Nanobody design against an actinomycete excisionase family protein

The target is an excisionase family DNA binding protein from Actinomycetes, possibly a single domain of it. The site is a largely hydrophobic surface formed by helices and neighbouring loops, with charged residues along its edges.

Target sequence: MEVYTPSEAAEKLKVPESWLRKKATQRAVPCTFIGKHLRFTAEDLVQIVHEGAQEAVRDKHSDSGGRHTTNRKRRR

Starting nanobody, 120 residues: QVQLVESGGGLVQPGGSLRLSCAASGFSVRDNIMSWVRQAPGEGFEWVSSILPDGTIYDGDSAKGRFTTSRDDAKNTLYLQMSNLQPEDTGVYYCATVVGFDDGHFRHSWGQGTQVTVSS

All structures and outcomes here come from computational prediction, not measurement, and real binding may differ. Residues are numbered sequentially along each chain, not by an antibody scheme.

In the starting design, the binder's framework residues W47 and S50 rest on target V46, and I33 in CDR1 meets target V49. CDR2 places L52 against target Y4 and A42, and Y58 against target E43 and V46. CDR3 contributes V98, F101, F106 and H108. Each mutant is compared with its parent, the best design so far, and all substitutions are in the binder.

The L52V, V98I, F106I mutant ranks about the same as the starting design. In a shifted pose, the shorter V52 gives up target Y4 and A42, and I106 keeps target V15 but loses I48. Meanwhile I98 adds target L13 and K14 to its contact with V49, and binder Y58 reaches target A42. These hydrophobic gains and losses may cancel, and the parent stays.

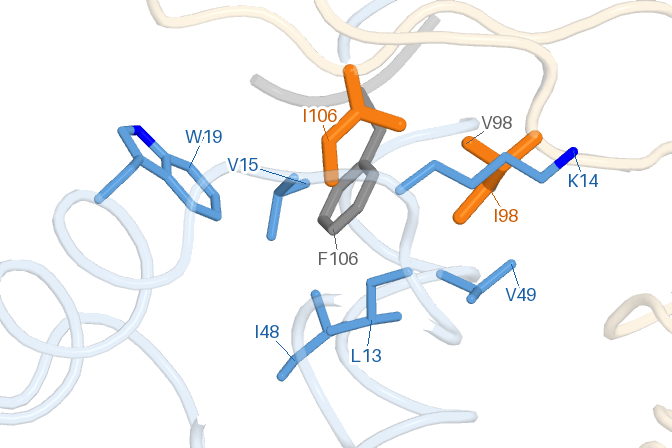
F106I and V98I near target L13, K14, V15, I48 and V49, with old side chains in gray, new ones in orange and target residues in blue. Dashes in these pictures mark polar contacts in a single prediction; the text goes by what most predictions agree on, which may be fewer bonds.

Combining P53D, T56V and F101I also leaves the ranking essentially unchanged. In CDR2, D53 forms a salt bridge with target K12, which the proline only grazed, while V56 stays at the fringe near target E2 and Y4. I101 covers the same target residues as the phenylalanine: V15, P16 and W19. The pose shifts, the new charge pair comes with no net gain, and nothing is kept.

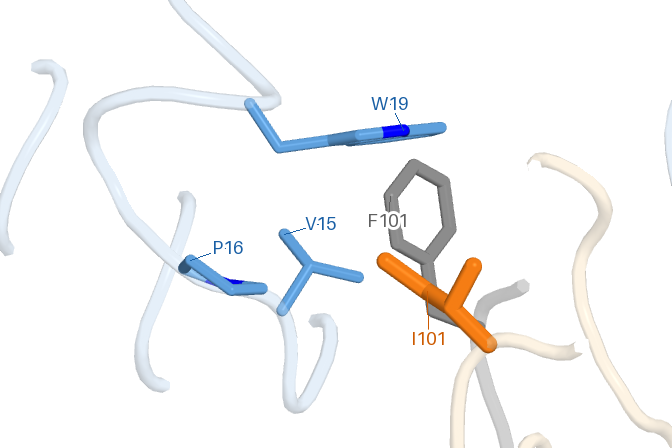
F101I beside target V15, P16 and W19, with the old binder laid onto the new pose.

With S50F, P53E and F101M, the design ranks worse. It has no reliable predicted placement, so only the old contacts offer clues. The small S50 sits against target V46, where a phenyl ring may not fit, but the changes beside target K12 and W19 could also be responsible.

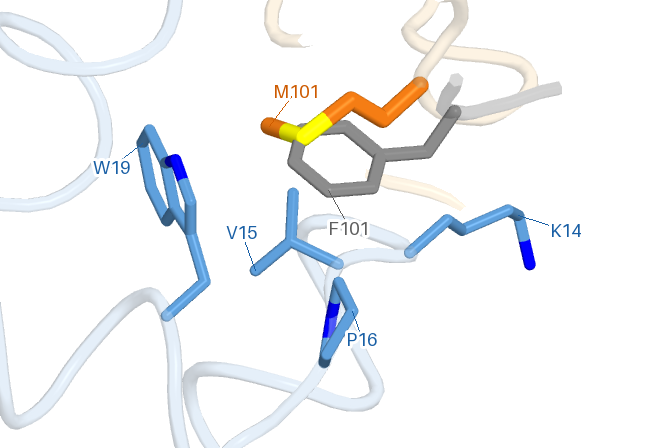
F101M with target K14, V15, P16 and W19.

The N32L, S50M, F106S mutant ranks worse, and its position on the target is uncertain. Serine cannot supply the hydrophobic surface that F106 lays on target V15 and I48, and methionine may crowd target V46. N32 in CDR1 only skims target K14 in the parent, though its substitution cannot be ruled out as a cause.

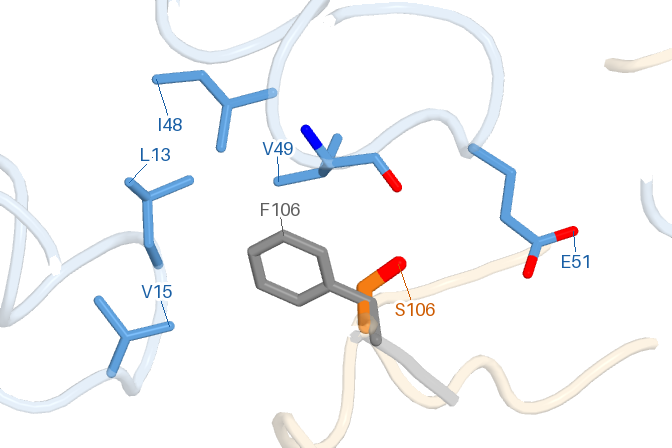
F106S laid onto the parent's pose, near target L13, V15, I48 and V49.

Together, N32Q, Y58N and F101S rank worse than the parent. Two aromatic side chains disappear at once: Y58, which hydrogen bonds to target E43 and leans on V46, and F101, which covers target V15, P16 and W19. No dependable pose emerges, plausibly because small polar replacements bury too little of these surfaces.

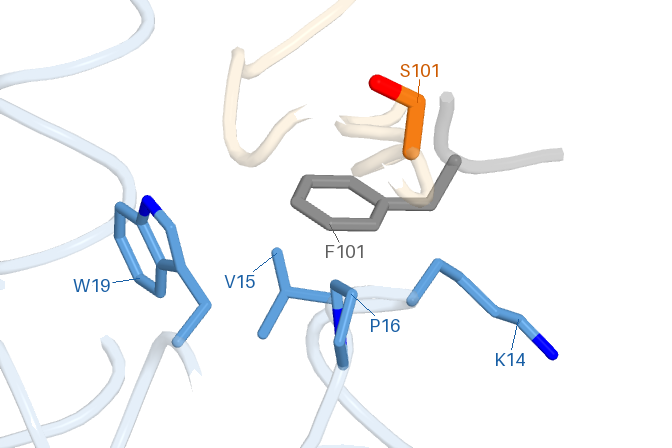
F101S next to target K14, V15, P16 and W19.

I33Q alone ranks worse. The parent's isoleucine makes a nonpolar contact with target V49, and with glutamine the complex is no longer well defined. A likely reason is that an amide is costly to bury without hydrogen bonding partners.

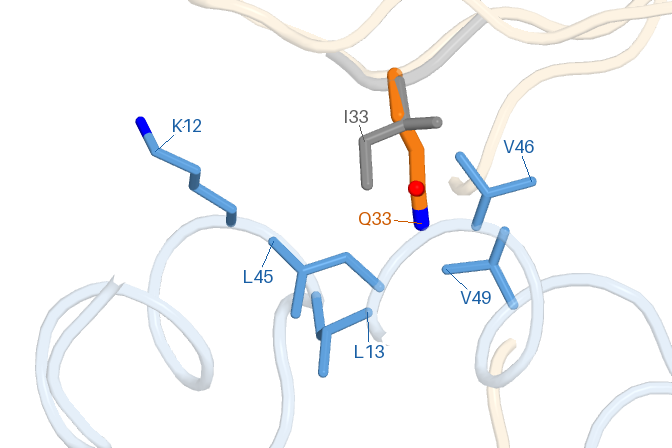
I33Q laid onto the parent's pose, among target K12, L13, L45, V46 and V49.

A mutant carrying N32E, P53Y and Y58K ranks worse. Lysine could in principle pair with target E43, but it removes the ring that lies over target E43 and V46, while Y53 adds bulk near target K12. The placement is too uncertain to tell which change matters.

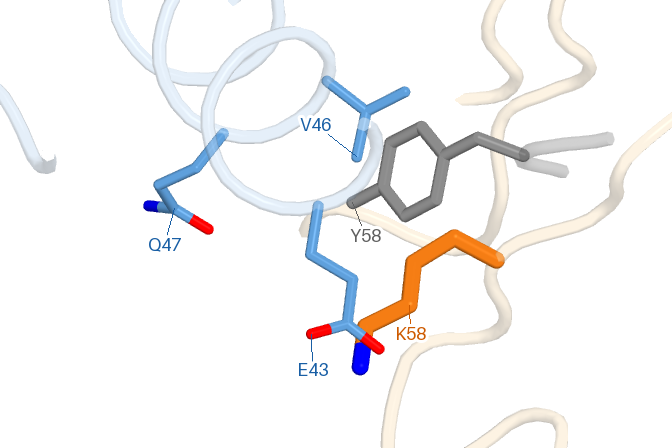
Y58K alongside target E43, V46 and Q47.

On its own, F106L ranks level with the parent and is not adopted. The pose adjusts, and leucine retains target V15 and I48 while also reaching W19 and V49. This patch appears to accept an aliphatic side chain as readily as an aromatic one.

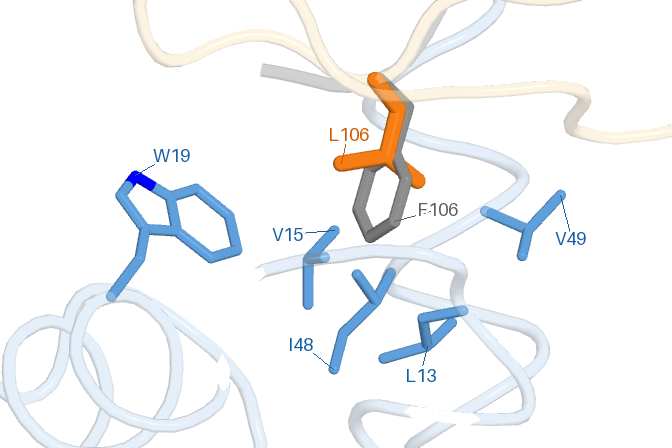
F106L with target V15, W19, I48 and V49, the old binder laid onto the new pose.

The single substitution I33Y ranks worse. Replacing the isoleucine on target V49 with a large, polar-tipped ring leaves the binder without a settled pose. Taken with I33Q, this suggests that the position needs a side chain that is both compact and nonpolar.

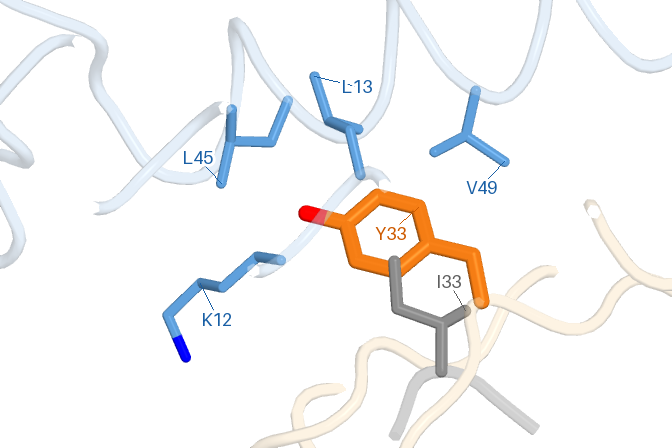
I33Y amid target K12, L13, L45 and V49.

S28T, N32H and F106L together make little difference to the ranking. Position 28 has no lasting contact before or after, and H32 only brushes target K14, as the asparagine did. L106 lies against target V15, W19 and I48, while binder Y58 gains target A42 and binder V98 gains target K14. Leucine again seems tolerated, but the parent stands.

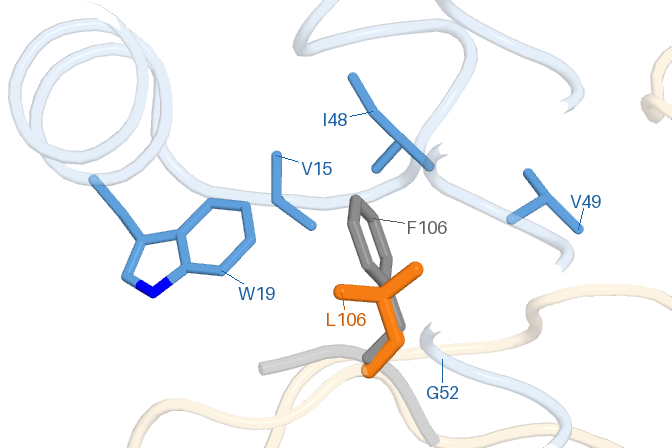
F106L near target V15, W19, I48, V49 and G52, the old binder laid onto the new pose.

The L52K, Y58D, F101Y mutant ranks worse and cannot be placed with confidence. Lysine puts a charge where leucine met target Y4 and A42, and aspartate at 58 may repel target E43. The hydroxyl added at 101, by target V15, P16 and W19, cannot be judged separately.

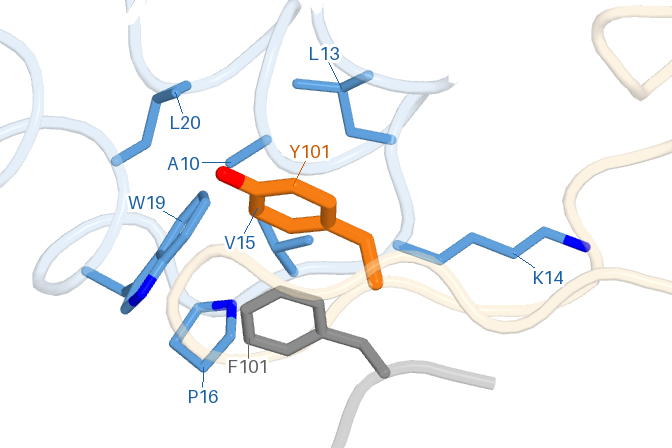
F101Y laid onto the parent's pose, by target K14, V15, P16 and W19.

T56V by itself ranks far better and becomes the new parent. Threonine lay loosely beside target E2, Y4 and A42. Valine, with a methyl in place of the hydroxyl, settles against target E2, and binder D54 now rests against target Y4. Shedding a polar group may let this edge of CDR2 sit closer, although the contact changes are modest for so large an effect. The same substitution gave no gain alongside P53D and F101I, which suggests that one or both of those offset it.

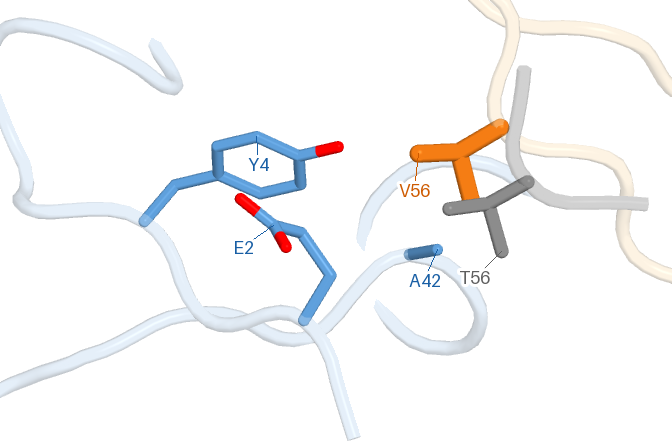
T56V with target E2, Y4 and A42.

Adding V99I, H105R and H108F to this parent gives a mutant that ranks worse. Position 99 makes no steady contact either way, and R105 gains a salt bridge with target D59. F108 still covers target V49, G52 and A53, but lacks the hydrogen bonds that this parent's histidine makes to the backbone of the last two. Binder D54 also loses target K12, and binder V98 loses target V49. These losses may outweigh the new charge pair.

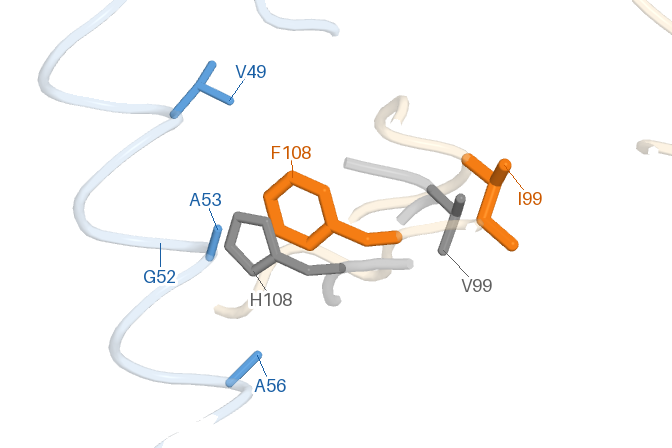
H108F and V99I, shown with target V49, G52, A53 and A56.

The Y58V, D102E, H108F mutant ranks better, and all three substitutions carry forward. V58 gives up the hydrogen bond to target E43 but lies against target A42, E43 and V46. F108 again forgoes the backbone hydrogen bonds, this time extending to target A56 in a shifted pose. Position 102 has no steady contact, and binder V98 loses target V49. A closer nonpolar fit along the helical surface may explain the gain, but H108F also appears in the preceding mutant, so it cannot take the credit alone.

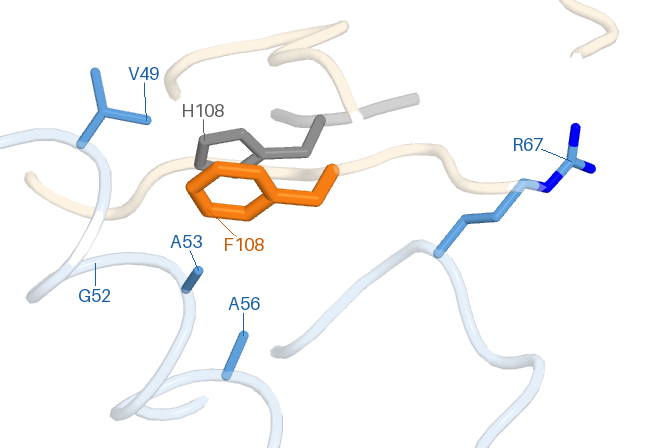
H108F beside target V49, G52, A53 and A56.

With N32L, L52D and F101W, the design ranks far worse than its new parent. Leucine cannot make the hydrogen bond that N32 now forms with target K14. Aspartate replaces a hydrophobic contact on target Y4 and A42 with a charge, and tryptophan may be too large beside target V15, P16 and W19. Without a trustworthy pose, any of these could be the cause.

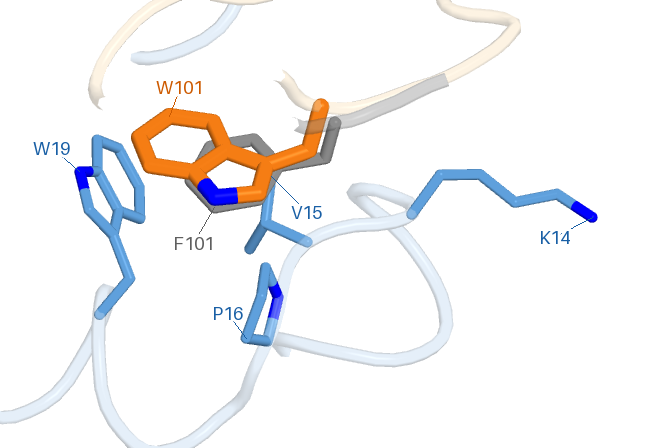
F101W near target K14, V15, P16 and W19.

The ranking holds roughly steady with S28T, D31N and H105R, so the parent is retained. T28 has no regular partner, and N31 is as marginal to target K14 as the aspartate was. R105 trades a glancing contact with target E55 for a salt bridge with D59. Such a pair may be worth little if water competes for both charges.

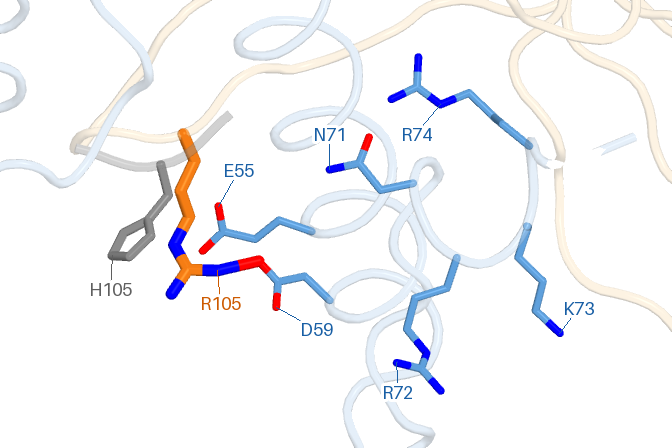
H105R with target E55, D59 and residues N71 to R74.

Made together, N32Y, H105R and F106M rank better and are kept. Y32 lies against target K14 in place of the earlier hydrogen bond, R105 pairs with both target E55 and D59, and M106 keeps target V15 while exchanging I48 for L13. As the pose shifts, binder I33 regains contact with target V49, and the backbone of binder G104 hydrogen bonds to target W19. Arginine's earlier mutants paired it with target D59 alone and did not improve, so the added bridge may help, but so may the repacking around it.

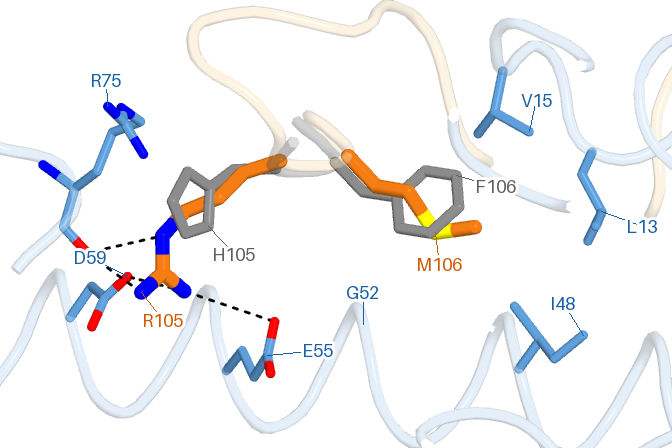
F106M and H105R with target L13, V15, I48, E55 and D59.

This mutant is the best design overall. It carries N32Y, T56V, Y58V, D102E, H105R, F106M and H108F, ranks far better than the start, and has a confidently predicted interface.

Final sequence: QVQLVESGGGLVQPGGSLRLSCAASGFSVRDYIMSWVRQAPGEGFEWVSSILPDGVIVDGDSAKGRFTTSRDDAKNTLYLQMSNLQPEDTGVYYCATVVGFEDGRMRFSWGQGTQVTVSS

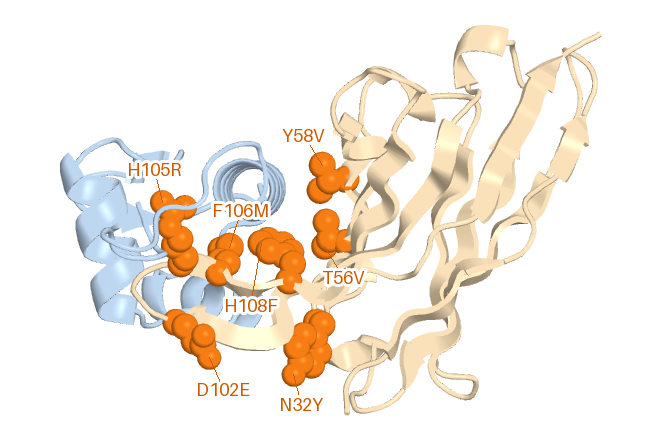
The whole final complex, with the target in pale blue, the binder in pale orange and side chains that differ from the start as orange spheres.

The predictions favor a binder that covers the target's helical surface from A42 to V57 with mostly nonpolar side chains. Binder L52, V58, I33 and F108 do this together with framework F45, W47 and W110, while the small S50 fits against target V46. A second hydrophobic patch, target L13, V15, P16 and W19, takes binder F101 and M106, and position 106 accepts several nonpolar shapes. The clearest single preferences are valine over threonine at 56, although it has no steady contact in the final complex, and isoleucine over glutamine or tyrosine at 33. At the edges, the favored design sets Y32 against target K14 and R105 between target E55 and D59, choices supported only in combination.

The predictions disfavor polar or bulky residues at binder position 33. Less certainly, because these were tried only alongside other substitutions, they argue against large side chains at 50, charges at 52 or 58, and small polar residues at 58, 101 or 106. No replacement for F101 appears in an improved mutant. New salt bridges do not reliably raise the ranking, so the predictions favor preserving the hydrophobic fit first and adding charge pairs around it.